Engineer: The surface this nanobody covers is mostly helical, mixing acidic side chains with aromatic and aliphatic ones. It belongs to a DinB-like domain-containing protein from Bacillota.

Target: MRRYKQRGIIMKENILFQLDMCWQLYLYHMNDLKEAEALWVFNSSGLQVYKQEEGWCIDWPETESYESGPPSIAWTLWHIIYWWSTALDYNFDKGTLKKEDIPWPGSVEKAKATINFLHDKWVSYLIDLSDADYLSKQYAKWPLSDRNFSDTALWLNGELMKNAAEIGYGRFLYRTCAK

Starting nanobody: QVQLVESGGGLVQPGGSLRLSCAASGSNSIRGRVGWYRQAPGKQRELVAHILPPGSTDYADSVKGRFTISRDNAKNTVYLQMNSLKPEDTAVYYCNERHRRYDSSTGRIVEAYNSWGQGTQVTVSS

Backbone model:
């Protein structure tokens, strides 16, 4: 009886705590990140953002191999923008957003501003979803299907933790290998 | 800091319609709970309708079936469609955004913003 009454409250609180832990790690690794650092690649074939005449373009996964080396930090920041924007759109809006609609914002400062907005918006959604919503499939259309929204929220915490770690590792590589 | 701007108010006859808009000014975006409130002369400000970040809505009993709140994320705008207007709907209508956040130091959900627009007058008279 008491366990059932508390299950939903504990679930939301744990999801928010883990998200915040990942978010603090992200913020830590983003401190004083410079443009040259963000655009650096260990190998010239690493996944990257590119400026072209019509705007910024991004590499997409079909070009990946271990021989290409790690992506740039800028690409990783774009990837955070991509999955948060897509999750908001597909789970809570029209579900029409395509990766071609999500450009690199043009700078580290603009990417940070966009990611801060997406974080705040996502947290607002997490806070205002009911316990029943977390146990429902209604809001779990992307990236997972046929599962409860709580699984989707946990998956996205994992994505942020992974990308935050990649940013930190990329900065270690830059500071030791690009000198 | 979000700065909210209401528009769409005016004078309308009983039975008429108006659509109010609430937009964030500058480069900012609405990300929290948005509510429409109204205040008639000599009365306290009252909630009319709100829309939560996930999209669920709620209405005051006095406007159910006549008013509709909606959000267009692409335009960063929240609307209040007001149909079948009555003289009793005469008031200044205010847009409000409440944004809550997770406080890392306490582990509590706390208010980050509670922002009001300047209001738009709606007058329903014959």
């Amino acid at each position: 009886m008491r366990r059932y009454k508390q299950r939903g409250i504990i679930m939301k609180e744990n999801i928010l705590f883990q998200l915040d832990m990942c978010w603090q790690l992200y913020l830590y690794h983003m401190n004083d990140l410079k443009e040259a650092e963000a655009l650096w690649v260990f190998n010239s074939s690493g996944l990257q953002v590119y400026k072209q005449e019509e705007g910024w373009c991004i590499d997409w996964p079909e070009t990946e191999s271990y021989e290409s080396g790690p992506p740039s930090i800028a690409w990783t920041l774009w990837h955070i923008i991509y999955w948060w924007s897509t999750a908001l759109d597909y789970n809570f809006d029209k579900g029409t957003l395509k990766k071609e609609d999500i450009p690199w914002p043009g700078s580290v400062e603009k990417a940070k501003a966009t990611i801060n907005f997406l974080h705040d918006k996502w947290v607002s959604y997490l806070i205002d979803l009911s316990d029943a919503d977390y146990l429902s499939k209604q809001y779990a259309k992307w990236p997972l299907s046929d599962r409860n929204f709580s699984d989707t929220a946990l998956w996205l915490n994992g994505e942020l933790m992974k990308n935050a770690a990649e940013i930190g590792y990329g900065r270690f590589l830059y500071r030791t290998c690009a000198k | 800091q979000v700065q909210l701007v209401e528009s769409g108010g005016g004078l309308v006859q009983p039975g008429g319609s108006l659509r109010l808009s609430c937009a964030a000014s500058g480069s900012n975006s609405i990300r929290g709970r948005v509510g429409w409130y109204r205040q008639a002369p000599g009365k306290q400000r009252e909630l009319v309708a709100h829309i939560l970040p996930p999209g669920s809505t709620d209405y005051a009993d006095s406007v159910k079936g006549r008013f509709t709140i909606s959000r267009d994320n692409a335009k960063n705008t929240v609307y209040l469609q007001m149909n079948s207007l009555k003289p009793e709907d005469t008031a200044v209508y205010y847009c409000n955004e409440r944004h809550r956040r997770y406080d890392s130091s306490t582990g509590r959900i706390v208010e980050a913003y509670n922002s009001w627009g300047q209001g738009t007058q709606v007058t329903v008279s014959s």

Analyst: The structures and binding outcomes are all computational estimates, with nothing measured. Numbering is sequential along each chain, not by an antibody scheme. Mutations are always in the binder, and the residues they contact are the target's.

Engineer: What do P54V, R101Q and S104R do? P54 in CDR2 rests against F92, Y125, D128 and L129. In CDR3, R101 grazes V123 and I127, and S104 hydrogen-bonds to D20 and Q24.

Analyst: They are predicted to weaken binding greatly. No reliable pose emerges, so contacts cannot explain why.

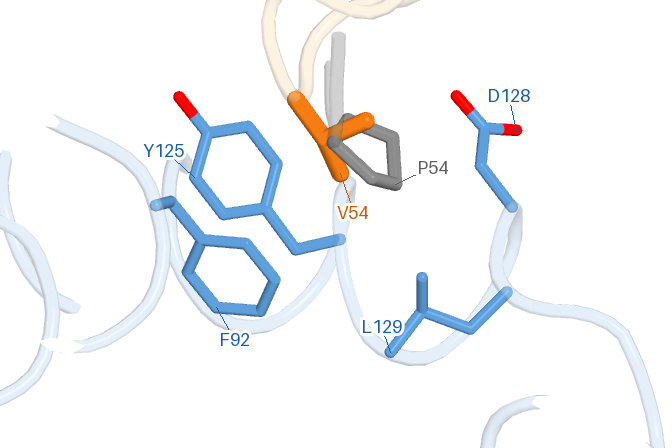
P54V beside target F92, Y125, D128 and L129, with the old side chain gray, the new orange and the target's residues blue. Throughout, dashed lines are the polar contacts of just the one model drawn; the text goes by what most predictions agree on, which may be fewer bonds.

Engineer: And P54R and R101H with I30F, where I30 in CDR1 brushes F117?

Analyst: Predicted binding is far weaker, with no dependable placement. Arginine may suit the largely hydrophobic patch around target F92 poorly.

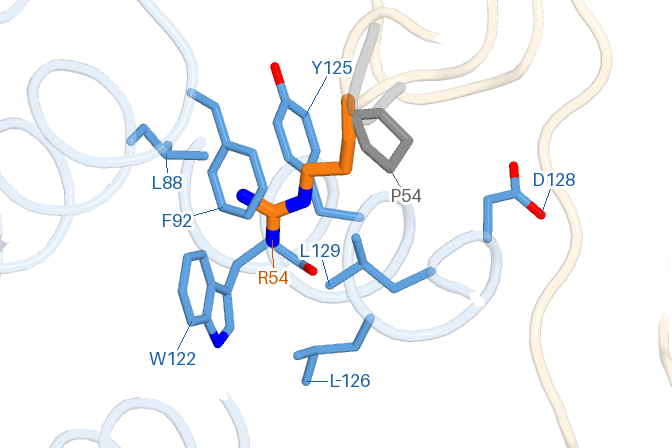
P54R overlaid on the earlier pose, near target F92, Y125 and L129.

Engineer: How about G32S, P53A and R101I? G32 skims S124, while P53 lies against S124, Y125 and D128, with a backbone hydrogen bond to Y125.

Analyst: This mutant is predicted to strengthen binding and becomes the current lead. S32 hydrogen-bonds to S124, A53 keeps proline's contacts and adds a backbone bond to D128, and I101 remains peripheral. Alanine has the backbone NH that proline lacks, which may help, though no mutation is isolated.

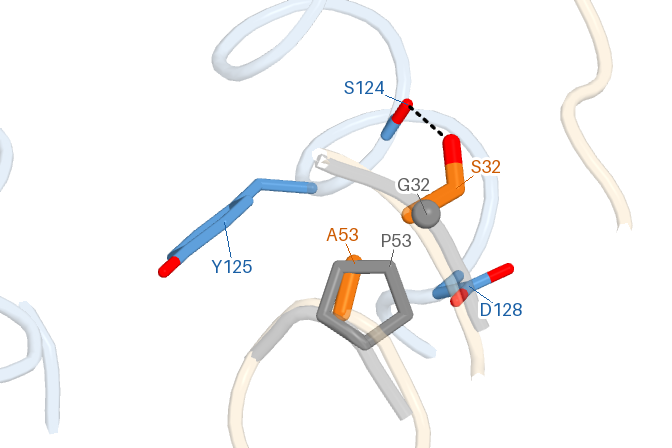
P53A and G32S with target S124, Y125 and D128.

Engineer: From that lead, what about I30S, R31H, S32L and I109Y? R31 touches F117 and K121 and forms a salt bridge with D120, S32 bonds to S124, and I109 meets I127.

Analyst: Binding is expected to weaken sharply, and the pose is uncertain. Leucine cannot supply serine's hydroxyl, one possible cost.

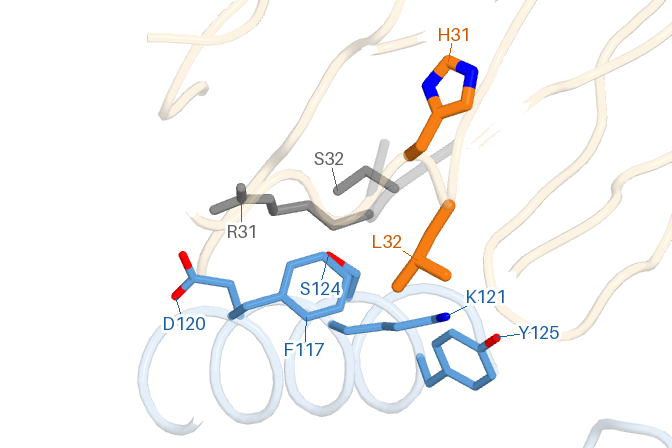
R31H and S32L overlaid on the earlier pose, near target D120, K121 and S124.

Engineer: Take R31E, L52I, A53N and P54A. R31 pairs with D120, and the other three all touch D128.

Analyst: A large weakening is predicted. E31 touches only S124, I52 adds L129, and N53 and A54 both lose D128, as does the binder's R33. Removing salt bridges to both aspartates probably contributes.

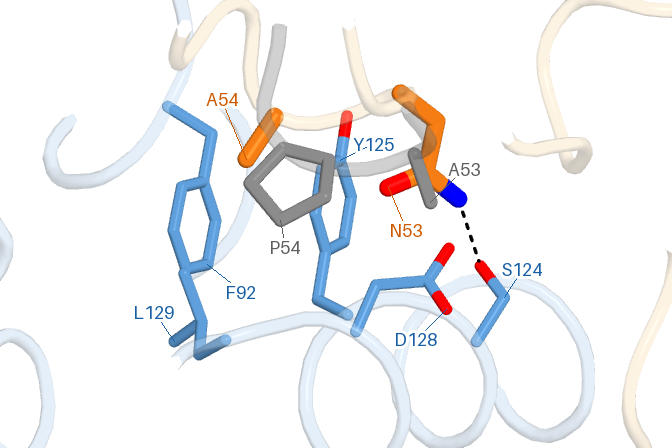
P54A and A53N among target F92, Y125, D128 and L129.

Engineer: What of S29I, P54V and N114D? S29 sits against F117, P54 covers the F92 patch, and N114 has no lasting contact.

Analyst: They weaken modelled binding considerably. V54 keeps proline's partners and adds a backbone bond to D128, but I29 leaves F117. The binder's R31 loses F117 and K121, and its R33 loses the D128 bridge, suggesting that the loops shift.

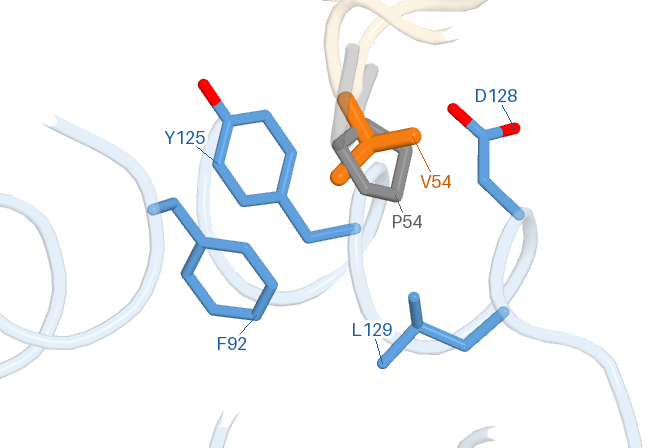
P54V against target F92, Y125, D128 and L129.

Engineer: And R31T, A53P, R100S and Y102V? R100 touches I127 and pairs with D128, while Y102 lies across L16, F17 and D20.

Analyst: Computed binding is much weaker, without a trustworthy pose. Giving up two salt-bridging arginines and an aromatic ring is a plausible cause.

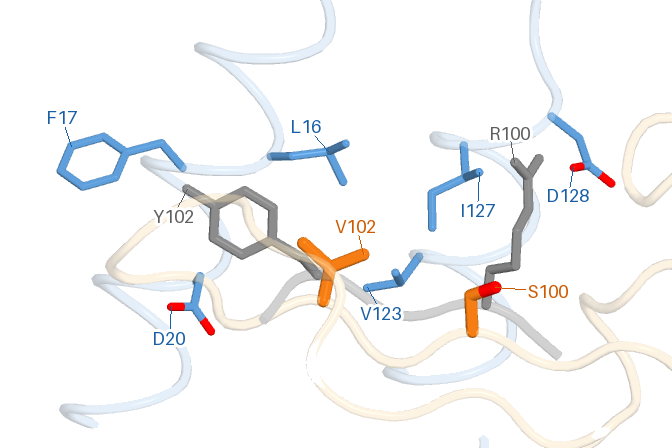
Y102V and R100S overlaid on the earlier pose, near target L16, F17, I127 and D128.

Engineer: How do A53N, P54M, Y102I and I109E fare? The old residues cover target Y125, F92, F17 and I127, respectively.

Analyst: They are predicted to weaken binding severely. No pose is convincing, but glutamate seems a poor partner for the target's nonpolar I127.

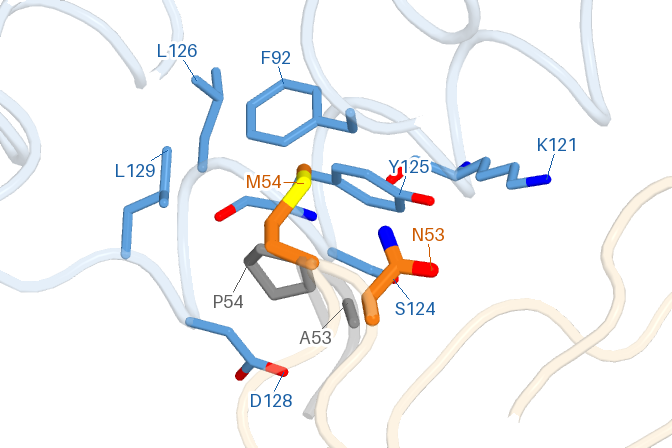
P54M and A53N overlaid on the earlier pose, near target F92, Y125 and D128.

Engineer: Consider S29G, I30L, R31D and I101T. The three CDR1 residues touch F117 to varying degrees, and I101 grazes V123 and I127.

Analyst: This combination is predicted to weaken binding. G29 and L30 make no steady contact, D31 retains only K121, and T101 stays marginal. The binder's H99 gains a hydrogen bond to D120, apparently too little to offset losses that include the salt bridge there.

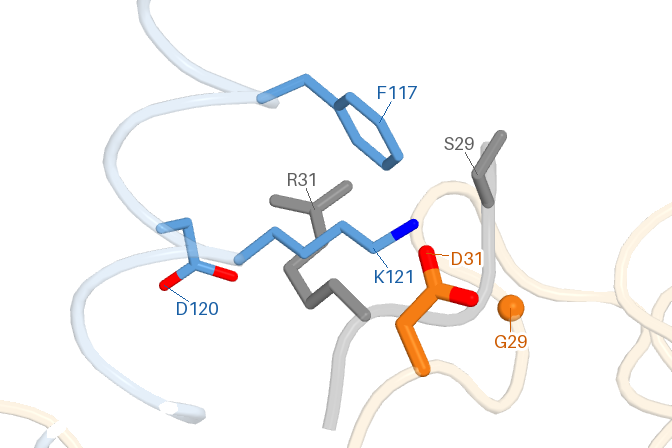
R31D and S29G with target F117, D120 and K121.

Engineer: What about S29T, R100F, Y102T and I109L? These positions meet target F117, D128, F17 and I127, respectively.

Analyst: Expected binding weakens greatly, leaving the placement unresolved. Phenylalanine cannot replace arginine's charge, nor threonine tyrosine's broad face, and either may matter.

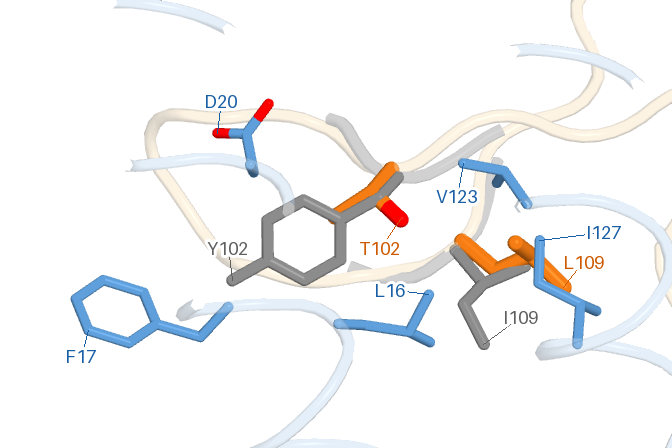
Y102T and I109L overlaid on the earlier pose, near target L16, F17 and I127.

Engineer: And R31F, A53S, P54V and N114D, changing the partner of target D120 and both residues on Y125?

Analyst: The prediction is much weaker binding. S53 hydrogen-bonds to D128 and V54 trades D128 for Y139, but F31 finds no stable partner. The binder's I30 gains packing on F117, D120 and K121, seemingly without compensating.

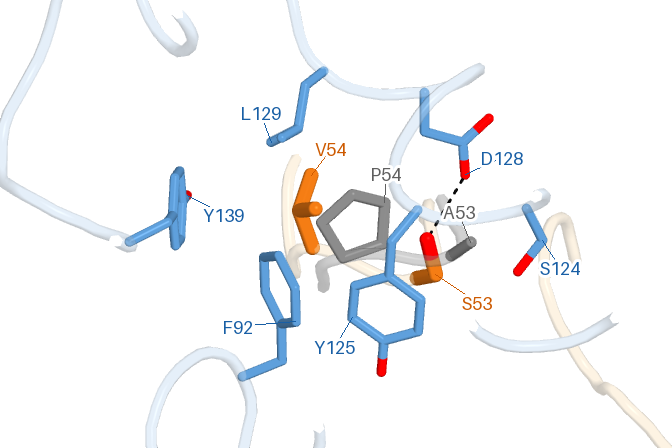
P54V and A53S among target F92, Y125, D128 and Y139.

Engineer: Suppose P54I, Y102F and I109R, at the contacts with target F92, F17 and I127.

Analyst: They weaken predicted binding heavily. With no credible pose and three mutations together, the conservative Y102F cannot be judged alone.

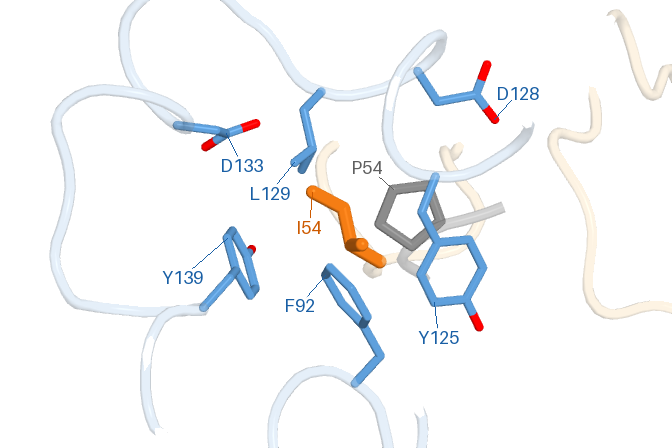
P54I near target F92, Y125, L129 and Y139.

Engineer: What happens with R31F, S32G, P54V and I101Y? R31 and S32 bond to D120 and S124, P54 meets F92, and I101 skims I127.

Analyst: Again, binding is computed to be far weaker, and no pose is secure. Losing both polar side chains may contribute.

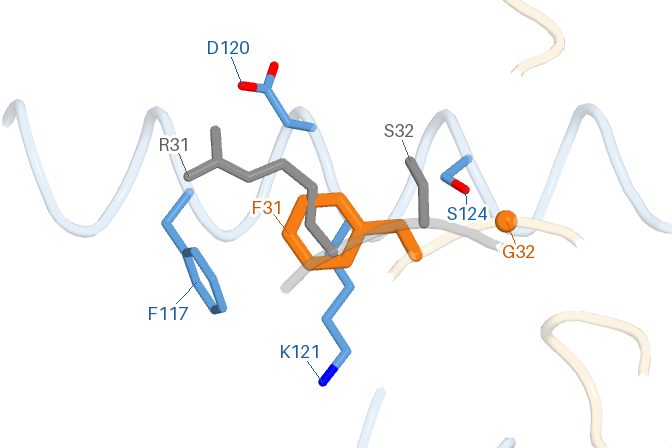
R31F and S32G with target F117, D120, K121 and S124.

Engineer: How about R31L, S32G, A53P and E111D? The first three positions bond to D120, S124 and D128, respectively, while E111 has no steady partner.

Analyst: Modelled binding weakens markedly. L31 and G32 hold no lasting contact, and P53 lacks alanine's backbone bonds. That fits a useful role for the binder's S32 and A53.

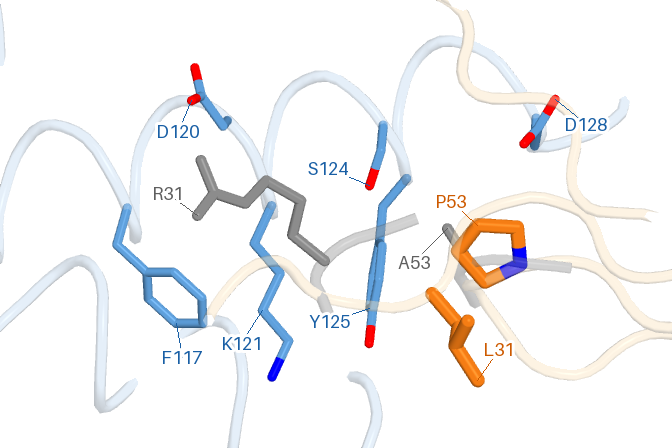
A53P and R31L near target D120, K121, Y125 and D128.

Engineer: And S29I, R31L and Y102W? S29 touches F117, R31 spans F117, D120 and K121, and Y102 covers L16, F17 and D20.

Analyst: Together they are predicted to strengthen binding, and all three enter the current lead. W102 keeps tyrosine's partners and reaches E13. L31 lies against D120 and K121 with a backbone bond to S124. I29 sits free, while the binder's I30 settles onto F117 and K121. The larger ring may help, and since S29I and R31L also appear in losing mutants, their context probably matters.

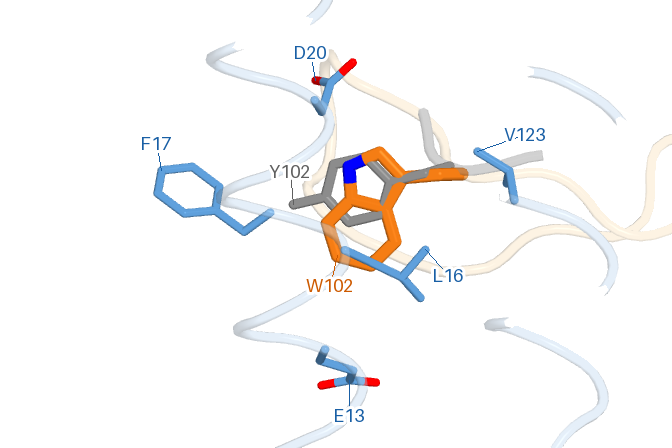
Y102W with target E13, L16, F17 and D20.

Engineer: On that background, what do I30V, V34T, H99R and G107S do? I30 contacts F117 and K121, H99 brushes S124, and V34 and G107 have no regular partners.

Analyst: They strengthen predicted binding, making this mutant the current lead. V30 keeps both contacts, T34 has none, S107 grazes F17, and R99 forms a salt bridge with D120. Giving that aspartate a positive partner again is a likely benefit, though not separately shown.

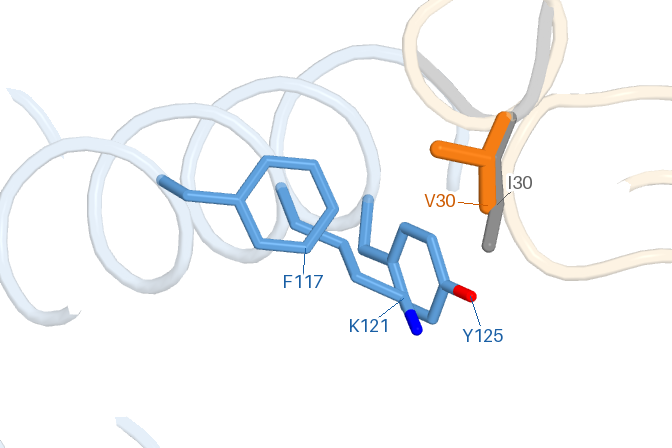
I30V beside target F117, K121 and Y125.

Engineer: What about A53H, P54M, W102V and S104K? A53 and P54 lie on Y125 and D128, W102 covers E13, L16, F17 and D20, and S104 bonds to D20 and Q24.

Analyst: Binding is predicted to weaken greatly. H53 gains hydrogen bonds, but M54 loses F92 and D128, V102 loses E13 and F17, and K104 only brushes serine's partners. Those losses probably outweigh the new bonds.

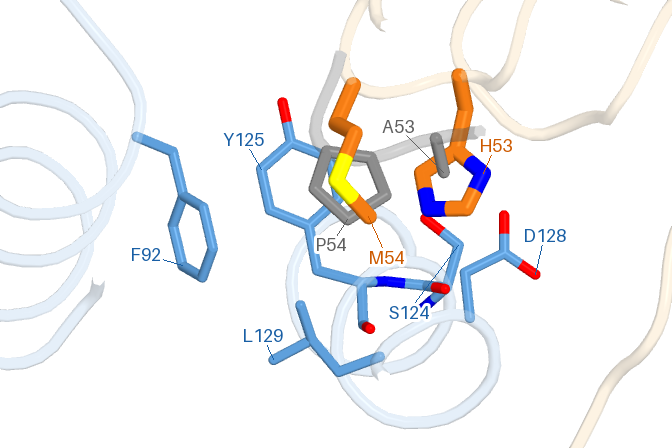
A53H and P54M among target F92, S124, Y125, D128 and L129.

Engineer: Which design is best overall?

Analyst: The current lead, carrying S29I, I30V, R31L, G32S, V34T, P53A, H99R, R101I, Y102W and G107S. Its interface is confidently modelled, and its predicted binding is far stronger than the starting design's.

Final nanobody: QVQLVESGGGLVQPGGSLRLSCAASGSNIVLSRTGWYRQAPGKQRELVAHILAPGSTDYADSVKGRFTISRDNAKNTVYLQMNSLKPEDTAVYYCNERRRIWDSSTSRIVEAYNSWGQGTQVTVSS

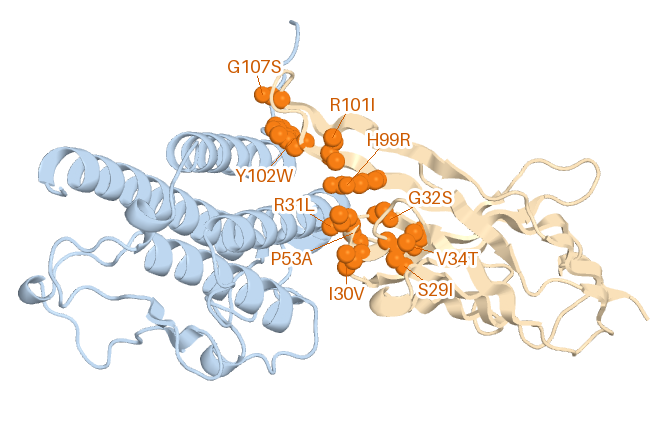
The final complex, with the target pale blue, the binder pale orange and side chains that differ from the start as orange spheres.

Engineer: So what does this target want from a binder?

Analyst: The predictions favor arginines facing two of its aspartates: binder R33 and R100 for D128, and R99 for D120. They favor aliphatic side chains at binder positions 30 and 31 near target K121, tryptophan at 102 over L16 and F17, and isoleucine at 109 against I127. Small residues supply hydrogen bonds, through serine at 32 and 104 and alanine's backbone at 53. Proline suits 54, on the patch formed by target F92, Y125 and L129.

They disfavor mutants that replace binder P54, R100 or I109, shrink 102, make 31 acidic or put a long basic side chain at 104. Every mutant combines several mutations, so these preferences remain inferences.